A phenylalanine, set in a helical stretch among methionines, a leucine and a tyrosine, is the most distinctive residue of this site on GM12451, a protein from the melanogaster group of fruit flies. The binder was a helical miniprotein of 91 residues.

Target sequence: MLLKLVNINGLQHLFACTEGQDDETLTILFLHPREKLSYSETLMKHDYQQRLKTLNARVKFPEELVRLVLVNEDPLHVEQHFQHPLNILKLKYAMANTEVSLKWEWHLRPMDAAQFYSQMFLNTMSTASGLRDQIPLLLDIIQAKDKELNQYRTEGCQLRRG

Starting binder: MSRRERERRLFELLRDLAEALGAIIQAPSPEMEELLKDKLKEVVEFMEDSKNPIIRKFYSKLKDIYDKGEIDTDEIYDAFLDFISDLQKAR

All structures and effects on binding described here were computational predictions, not measurements. Each trial made replacements in the best design so far, called the parent. The first parent had no reliably modelled position on the target.

## Trial 1: R6F/G22N

Computed against the parent, R6F/G22N was negative for binding. Both replacements lay in the binder's first helix, one exchanging a positive charge for an aromatic ring and the other adding an amide. Neither design docked reliably, so contacts could not explain the loss.

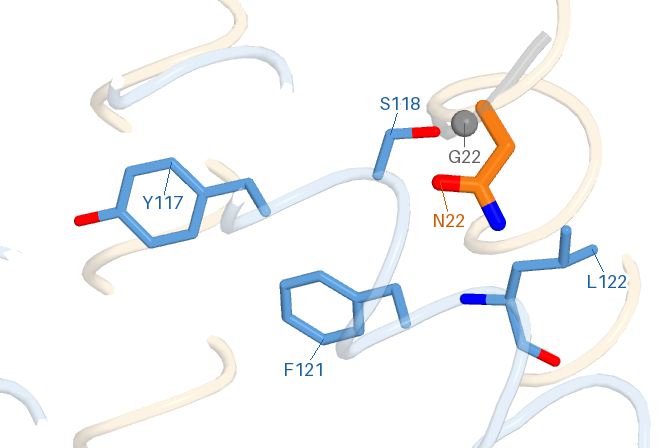
G22N near target Tyr117 and Phe121, with the old binder laid onto the new pose; close-ups show old side chains in gray, new ones in orange and target residues in blue. Here and below, any dashes link polar atoms that lie close in one sampled model; a bond that most other predictions lack is treated as absent in the text.

## Trial 2: R6I/E7Q/A18L

In the R6I/E7Q/A18L variant, the predicted interaction with the target was weakened. The first helix lost two charges and became more hydrophobic, but there was still no dependable pose to interpret. The starting design remained the parent.

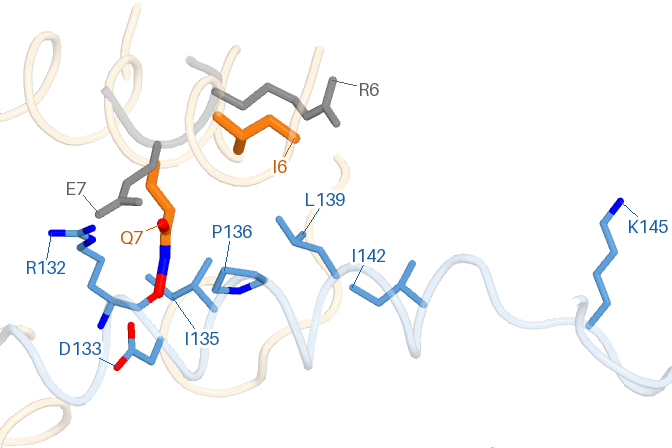
E7Q and R6I, shown with target Arg132, Asp133, Ile135 and Pro136.

## Trial 3: R3F/E48I/I55L

Computationally, the binder carrying R3F/E48I/I55L bound comparably to the parent. Hydrophobic residues replaced charged ones in the first helix and a loop, and the third helix received a conservative swap. Placement on the target stayed uncertain, and the replacements were not kept.

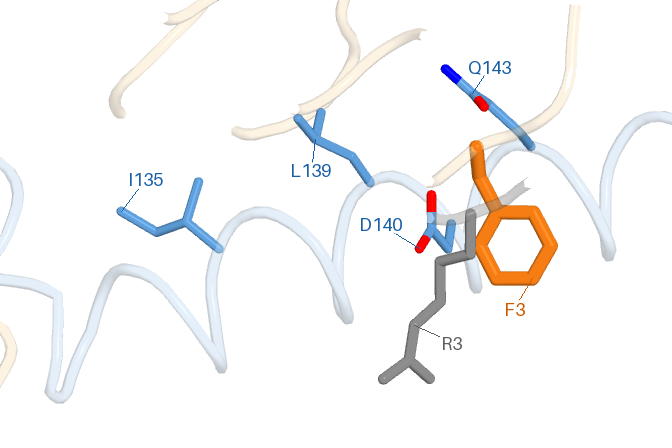
R3F, shown with target Ile135, Leu139, Asp140 and Gln143.

## Trial 4: L14G/Y77H

L14G/Y77H was a large predicted gain for binding, and the variant became the parent. A defined pose now appeared. Binder His77, in the fourth helix, packed against target Pro33, Lys36 and Tyr117 and hydrogen-bonded to that tyrosine. Binder Gly14, in the first helix, only grazed target Phe121.

Removing the leucine may have made room for the phenylalanine ring, while the compact, polar histidine may have fitted its surroundings better than tyrosine. Neither replacement was tested alone.

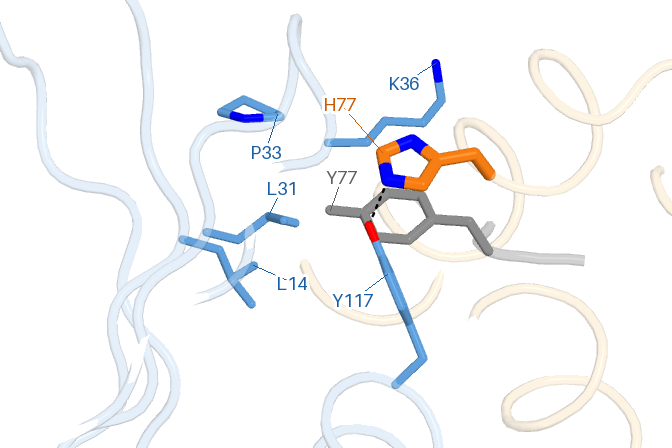
Y77H, shown with target Leu14, Leu31, Pro33, Lys36 and Tyr117.

## Trial 5: E7D/G22K

The E7D/G22K variant was predicted to engage the target far less strongly than the parent did, and was discarded. Binder Glu7 had made no lasting contact, whereas Gly22 had lightly touched target Ala113, Ala114 and Tyr117. The variant had no reliable pose. A lysine may have been too large for that close approach, although aspartate could also have weakened the helix.

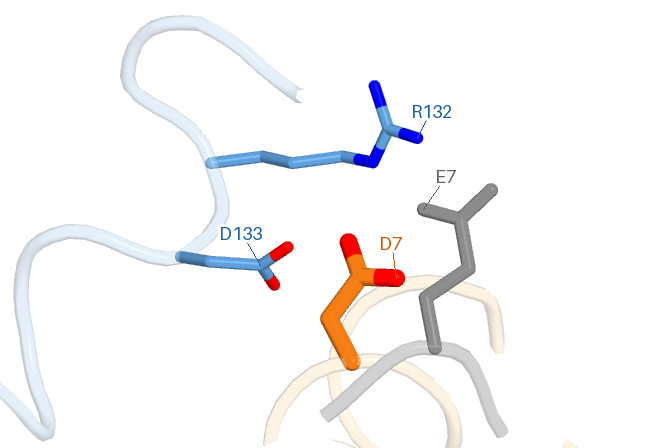
E7D near target Arg132 and Asp133, with the variant laid onto the earlier design's pose.

## Trial 6: R8S/G22P/F80Y

Computed against the parent, R8S/G22P/F80Y was strongly negative for binding, and the pose became uncertain. Binder Arg8 had had no regular partner, Gly22 had lain beside the target helix, and Phe80 had rested on target Phe121. Proline within a helix disrupts backbone hydrogen bonding, which made G22P a plausible cause, though the added hydroxyl at position 80 may have contributed.

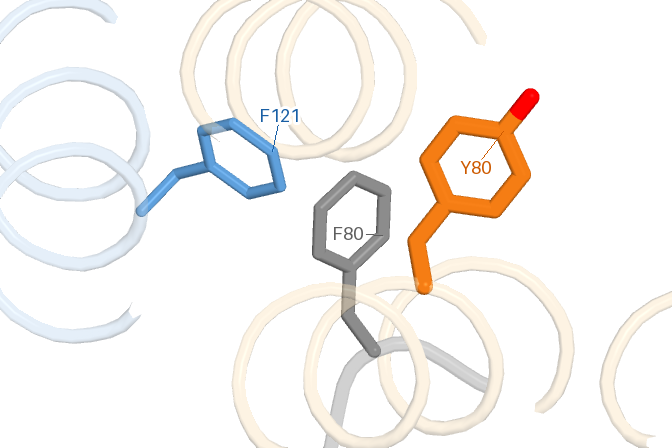
F80Y near target Phe121, with the variant laid onto the earlier design's pose.

## Trial 7: R8Y/L81V

In the R8Y/L81V variant, the modelled interaction was preserved. Binder position 8 stayed clear of the interface, and Val81 packed against target Leu14 as the leucine had. Binder Leu21 also picked up target Tyr117. A smaller hydrophobic residue seemed adequate at position 81, but the parent was retained.

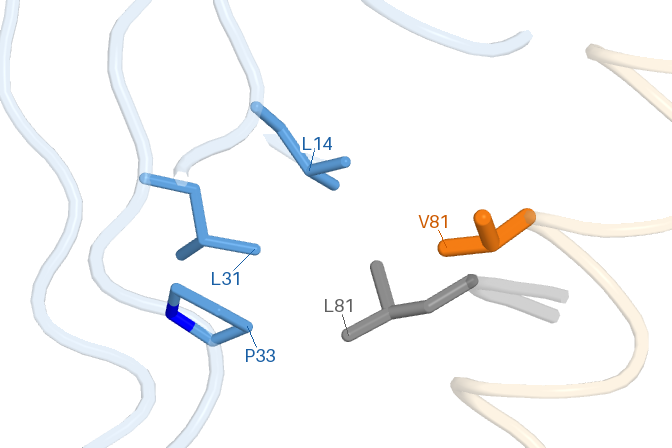
L81V, shown with target Leu14, Leu31 and Pro33.

## Trial 8: F11E/Q26A

Computationally, the binder carrying F11E/Q26A bound very unfavorably compared with the parent. Binder Phe11 had packed against target Phe121, Leu122 and Met125, whereas the glutamate only skimmed Phe121, Met125 and Ser126. Binder Ala26 could not make the glutamine's hydrogen bond to the backbone of target Ala113.

The pose shifted, bringing binder Leu21 onto target Tyr117 and binder Arg91 onto target Thr127. These gains apparently could not offset a charge on a hydrophobic patch together with a missing hydrogen bond.

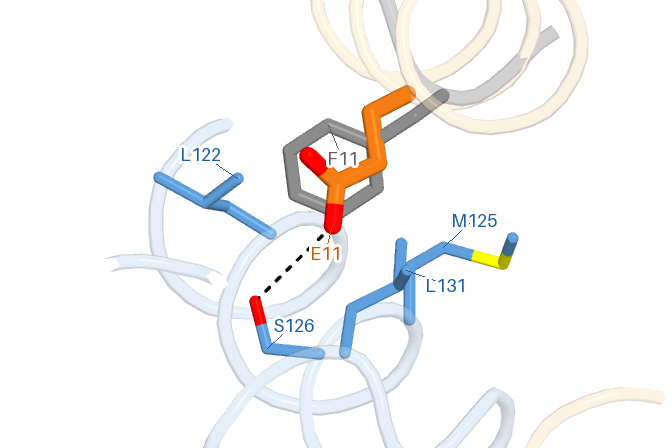
F11E near target Leu122, Met125 and Ser126, with the old binder laid onto the new pose.

## Trial 9: G22A/F83E

G22A/F83E was a large predicted loss for binding, leaving no dependable pose. Binder Phe83 had packed against target Phe121 and Met125, nonpolar neighbours that offer a carboxylate little in return for shedding water. Even a methyl group at binder position 22 might also have crowded the target helix. The two effects could not be separated.

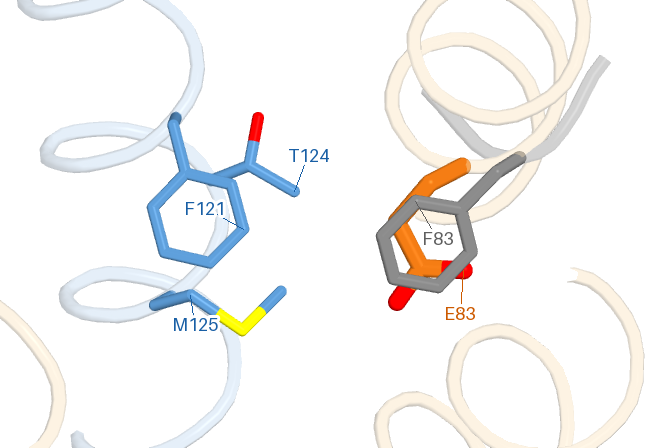
F83E, shown with target Phe121, Thr124 and Met125.

## Trial 10: R15E/A18L/H77R

The R15E/A18L/H77R variant was expected to engage the target much less strongly than the parent did, and it no longer docked reliably. Binder Arg15 had packed against target Phe121 and Leu122, and binder Ala18 against Tyr117 and Phe121. Leucine may have overfilled the latter space, while arginine in place of His77 would have brought a positive charge close to target Lys36.

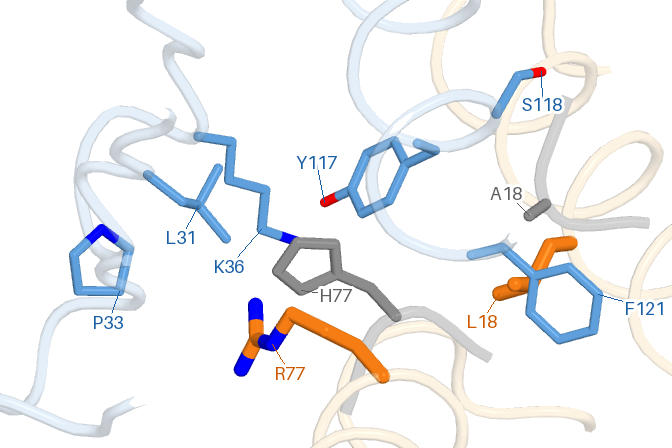
H77R and A18L, shown with target Pro33, Lys36, Tyr117 and Phe121.

## Trial 11: R15E/L81V/Q88R

Computed against the parent, R15E/L81V/Q88R was strongly negative for binding. Binder Glu15 kept the arginine's packing and added a hydrogen bond to target Ser118 and a salt bridge to Lys145. Val81 still met target Leu14, and Arg88 kept the hydrogen bond to the backbone of target Leu3 but lost Leu2. Binder Phe11 exchanged target Leu122 for Gln134.

These contacts did not explain so large a loss. L81V had been tolerated in trial 7, which cast more suspicion on the two charge changes.

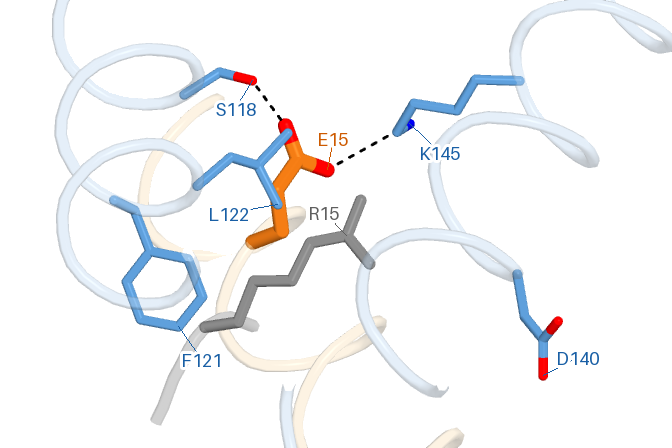
R15E, shown with target Ser118, Phe121, Leu122 and Lys145.

## Trial 12: H77E/Q88I

In the H77E/Q88I variant, the predicted interaction was greatly weakened. Binder Glu77 formed a salt bridge with target Lys36 and kept the hydrogen bond to Tyr117, but lost the histidine's packing against Pro33 and Tyr117. Binder Ile88 lay against target Leu3, Lys4 and Leu5, without the glutamine's hydrogen bond to the backbone. Ring packing and that bond may together have been worth more than the new charge pair.

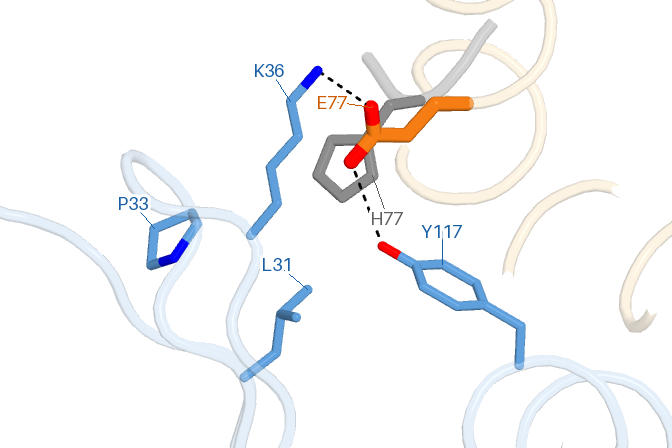
H77E, shown with target Leu31, Pro33, Lys36 and Tyr117.

## Trial 13: F11M/R15S

Computationally, the binder carrying F11M/R15S bound about as well as the parent, and was not kept. Binder Met11 held on to target Met125 and traded Phe121 and Leu122 for Leu137 and Leu138. Binder Ser15 retained Leu122 but not Phe121. A flexible hydrophobic residue could apparently stand in for the ring at position 11, and the long arginine at 15 seemed dispensable.

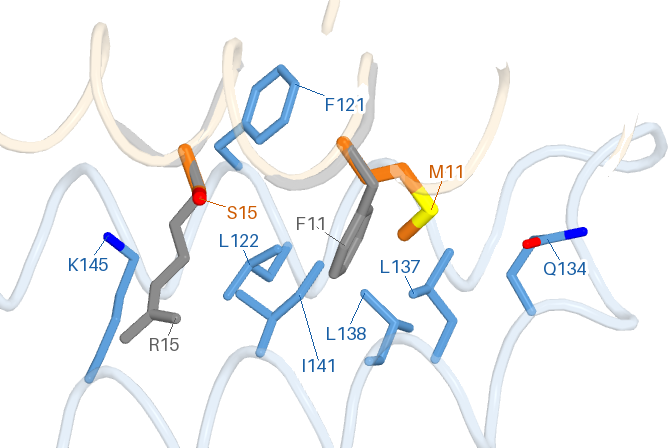
F11M and R15S near target Phe121, Leu122, Leu137 and Leu138, with the old binder laid onto the new pose.

## Trial 14: E7A/A18G

E7A/A18G was a predicted gain for binding, and the variant became the parent. Binder position 7 made no persistent contact before or after. Where Ala18 had packed against target Tyr117 and Phe121, Gly18 lightly brushed those residues along with Ala114 and Ser118.

The pose shifted: binder Leu10 reached target Met125 and binder Phe11 reached Ser126 and Ser129, while binder Arg15 and Phe83 left Phe121. Losing the methyl group may have let the helices settle together, although helix-favoring alanine at position 7 could also have helped.

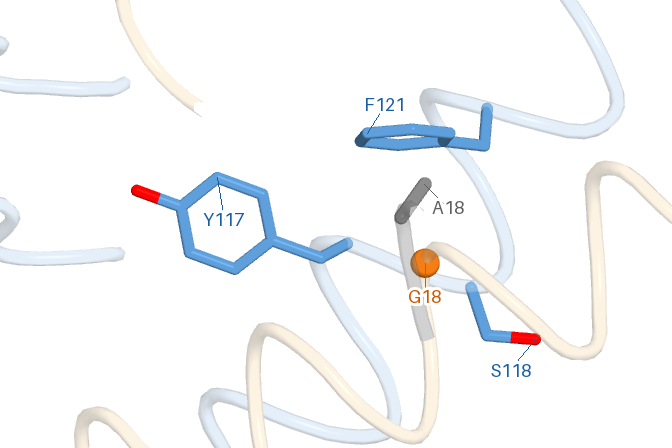
A18G, shown with target Tyr117, Ser118 and Phe121.

## Trial 15: L21V/I25T

The L21V/I25T variant was modelled as engaging the target far less strongly than the new parent did. Binder Val21 kept target Phe121 and added Tyr117, but Thr25 lost the isoleucine's packing against Lys36 and Tyr117. The hydrogen bonds from binder Gln26 to target Ala113 and from binder His77 to target Tyr117 also disappeared. The smaller, more polar threonine may have loosened this end of the interface, though valine's poorer helix propensity offered another explanation.

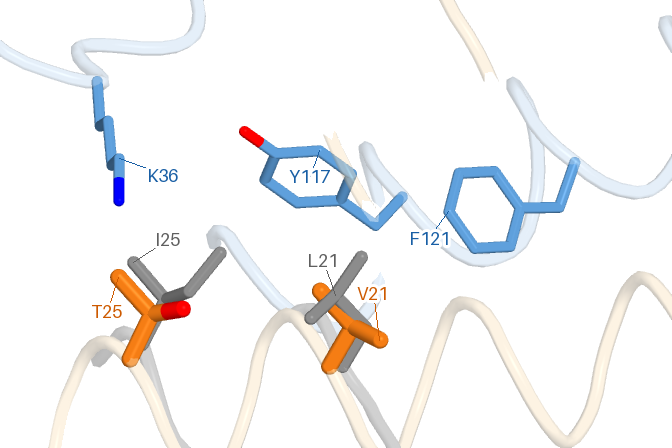
L21V and I25T, shown with target Lys36, Tyr117 and Phe121.

## Trial 16: F11L/Q88E

Computed against the parent, F11L/Q88E was flat for binding and was not adopted. Binder Leu11 kept target Leu122, Met125 and Ser126, losing only Ser129. Binder Glu88 retained the hydrogen bond to the backbone of target Leu5, the glutamine's partner in this parent, and packed against Lys4 and Leu5. Both replacements appeared to fill their predecessors' roles.

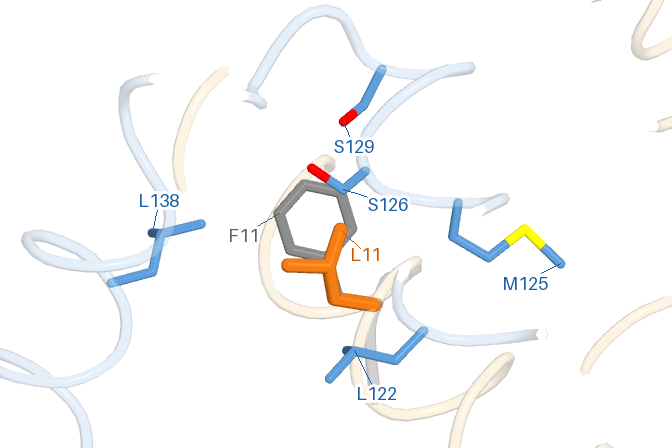
F11L near target Leu122, Met125, Ser126 and Ser129, with the old binder laid onto the new pose.

## Trial 17: R15A/F80N/L81F

In the R15A/F80N/L81F variant, the predicted interaction was strengthened, and the replacements were kept. Binder Ala15 preserved both the backbone hydrogen bond to target Ser118 and the packing against Leu122. Asn80 gave up the phenylalanine's contact with target Met120, stayed against Phe121 and Thr124, and added a hydrogen bond to the threonine.

Binder Leu81 had only grazed target Leu31 and Pro33, whereas Phe81 packed against both, as well as target Leu5 and Leu14. Binder Phe58 gained target Thr124 and Met125, while binder Met47 and Phe83 lost Met125. Fuller hydrophobic packing and the new hydrogen bond were plausible sources of the gain, but no replacement was isolated.

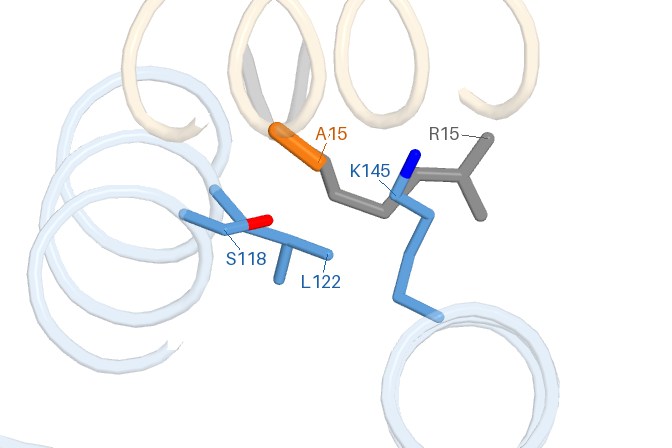
R15A near target Ser118, Leu122 and Lys145, with the old binder laid onto the new pose.

## The resulting design

The best design overall came from trial 17 and carried E7A/L14G/R15A/A18G/Y77H/F80N/L81F. It had a confidently modelled interface and was predicted to bind far better than the start.

Final binder: MSRRERARRLFELGADLGEALGAIIQAPSPEMEELLKDKLKEVVEFMEDSKNPIIRKFYSKLKDIYDKGEIDTDEIHDANFDFISDLQKAR

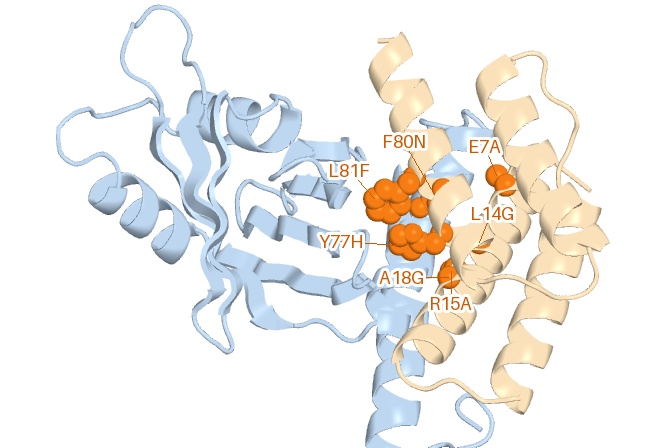
The whole final complex, with the target in pale blue, the binder in pale orange and side chains that differ from the start as orange spheres.

## What the predictions favored

Along the target helix bearing Tyr117, Phe121 and Met125, the predictions favored small residues framed by hydrophobic ones. The binder's first helix carried glycine at 14, 18 and 22 and alanine at 15, with Leu10, Leu17, Leu21 and Ile25 supplying the packing. Position 11 accepted phenylalanine, methionine or leucine, and Gln26 hydrogen-bonded to the target backbone at Ala113.

On the binder's fourth helix, the favored design had His77 against target Pro33, Lys36 and Tyr117, with Asp74 forming a salt bridge to that lysine. Asn80 hydrogen-bonded to target Thr124, Phe81 covered the leucines of the target's strands, and Phe83 and Ile84 added further packing. Glutamine or glutamate at 88 supplied a hydrogen bond to the target backbone.

The predictions disfavored variants with larger residues at binder positions 18 or 22, glutamate at 11, 15 or 83, a charged residue at 77, the Val21/Thr25 pair, or arginine or isoleucine at 88. Each of these came with other replacements, so the individual preferences remained inferences. New salt bridges did not rescue the variants that formed them, and the predictions appeared to favor close nonpolar fit supported by well-placed hydrogen bonds.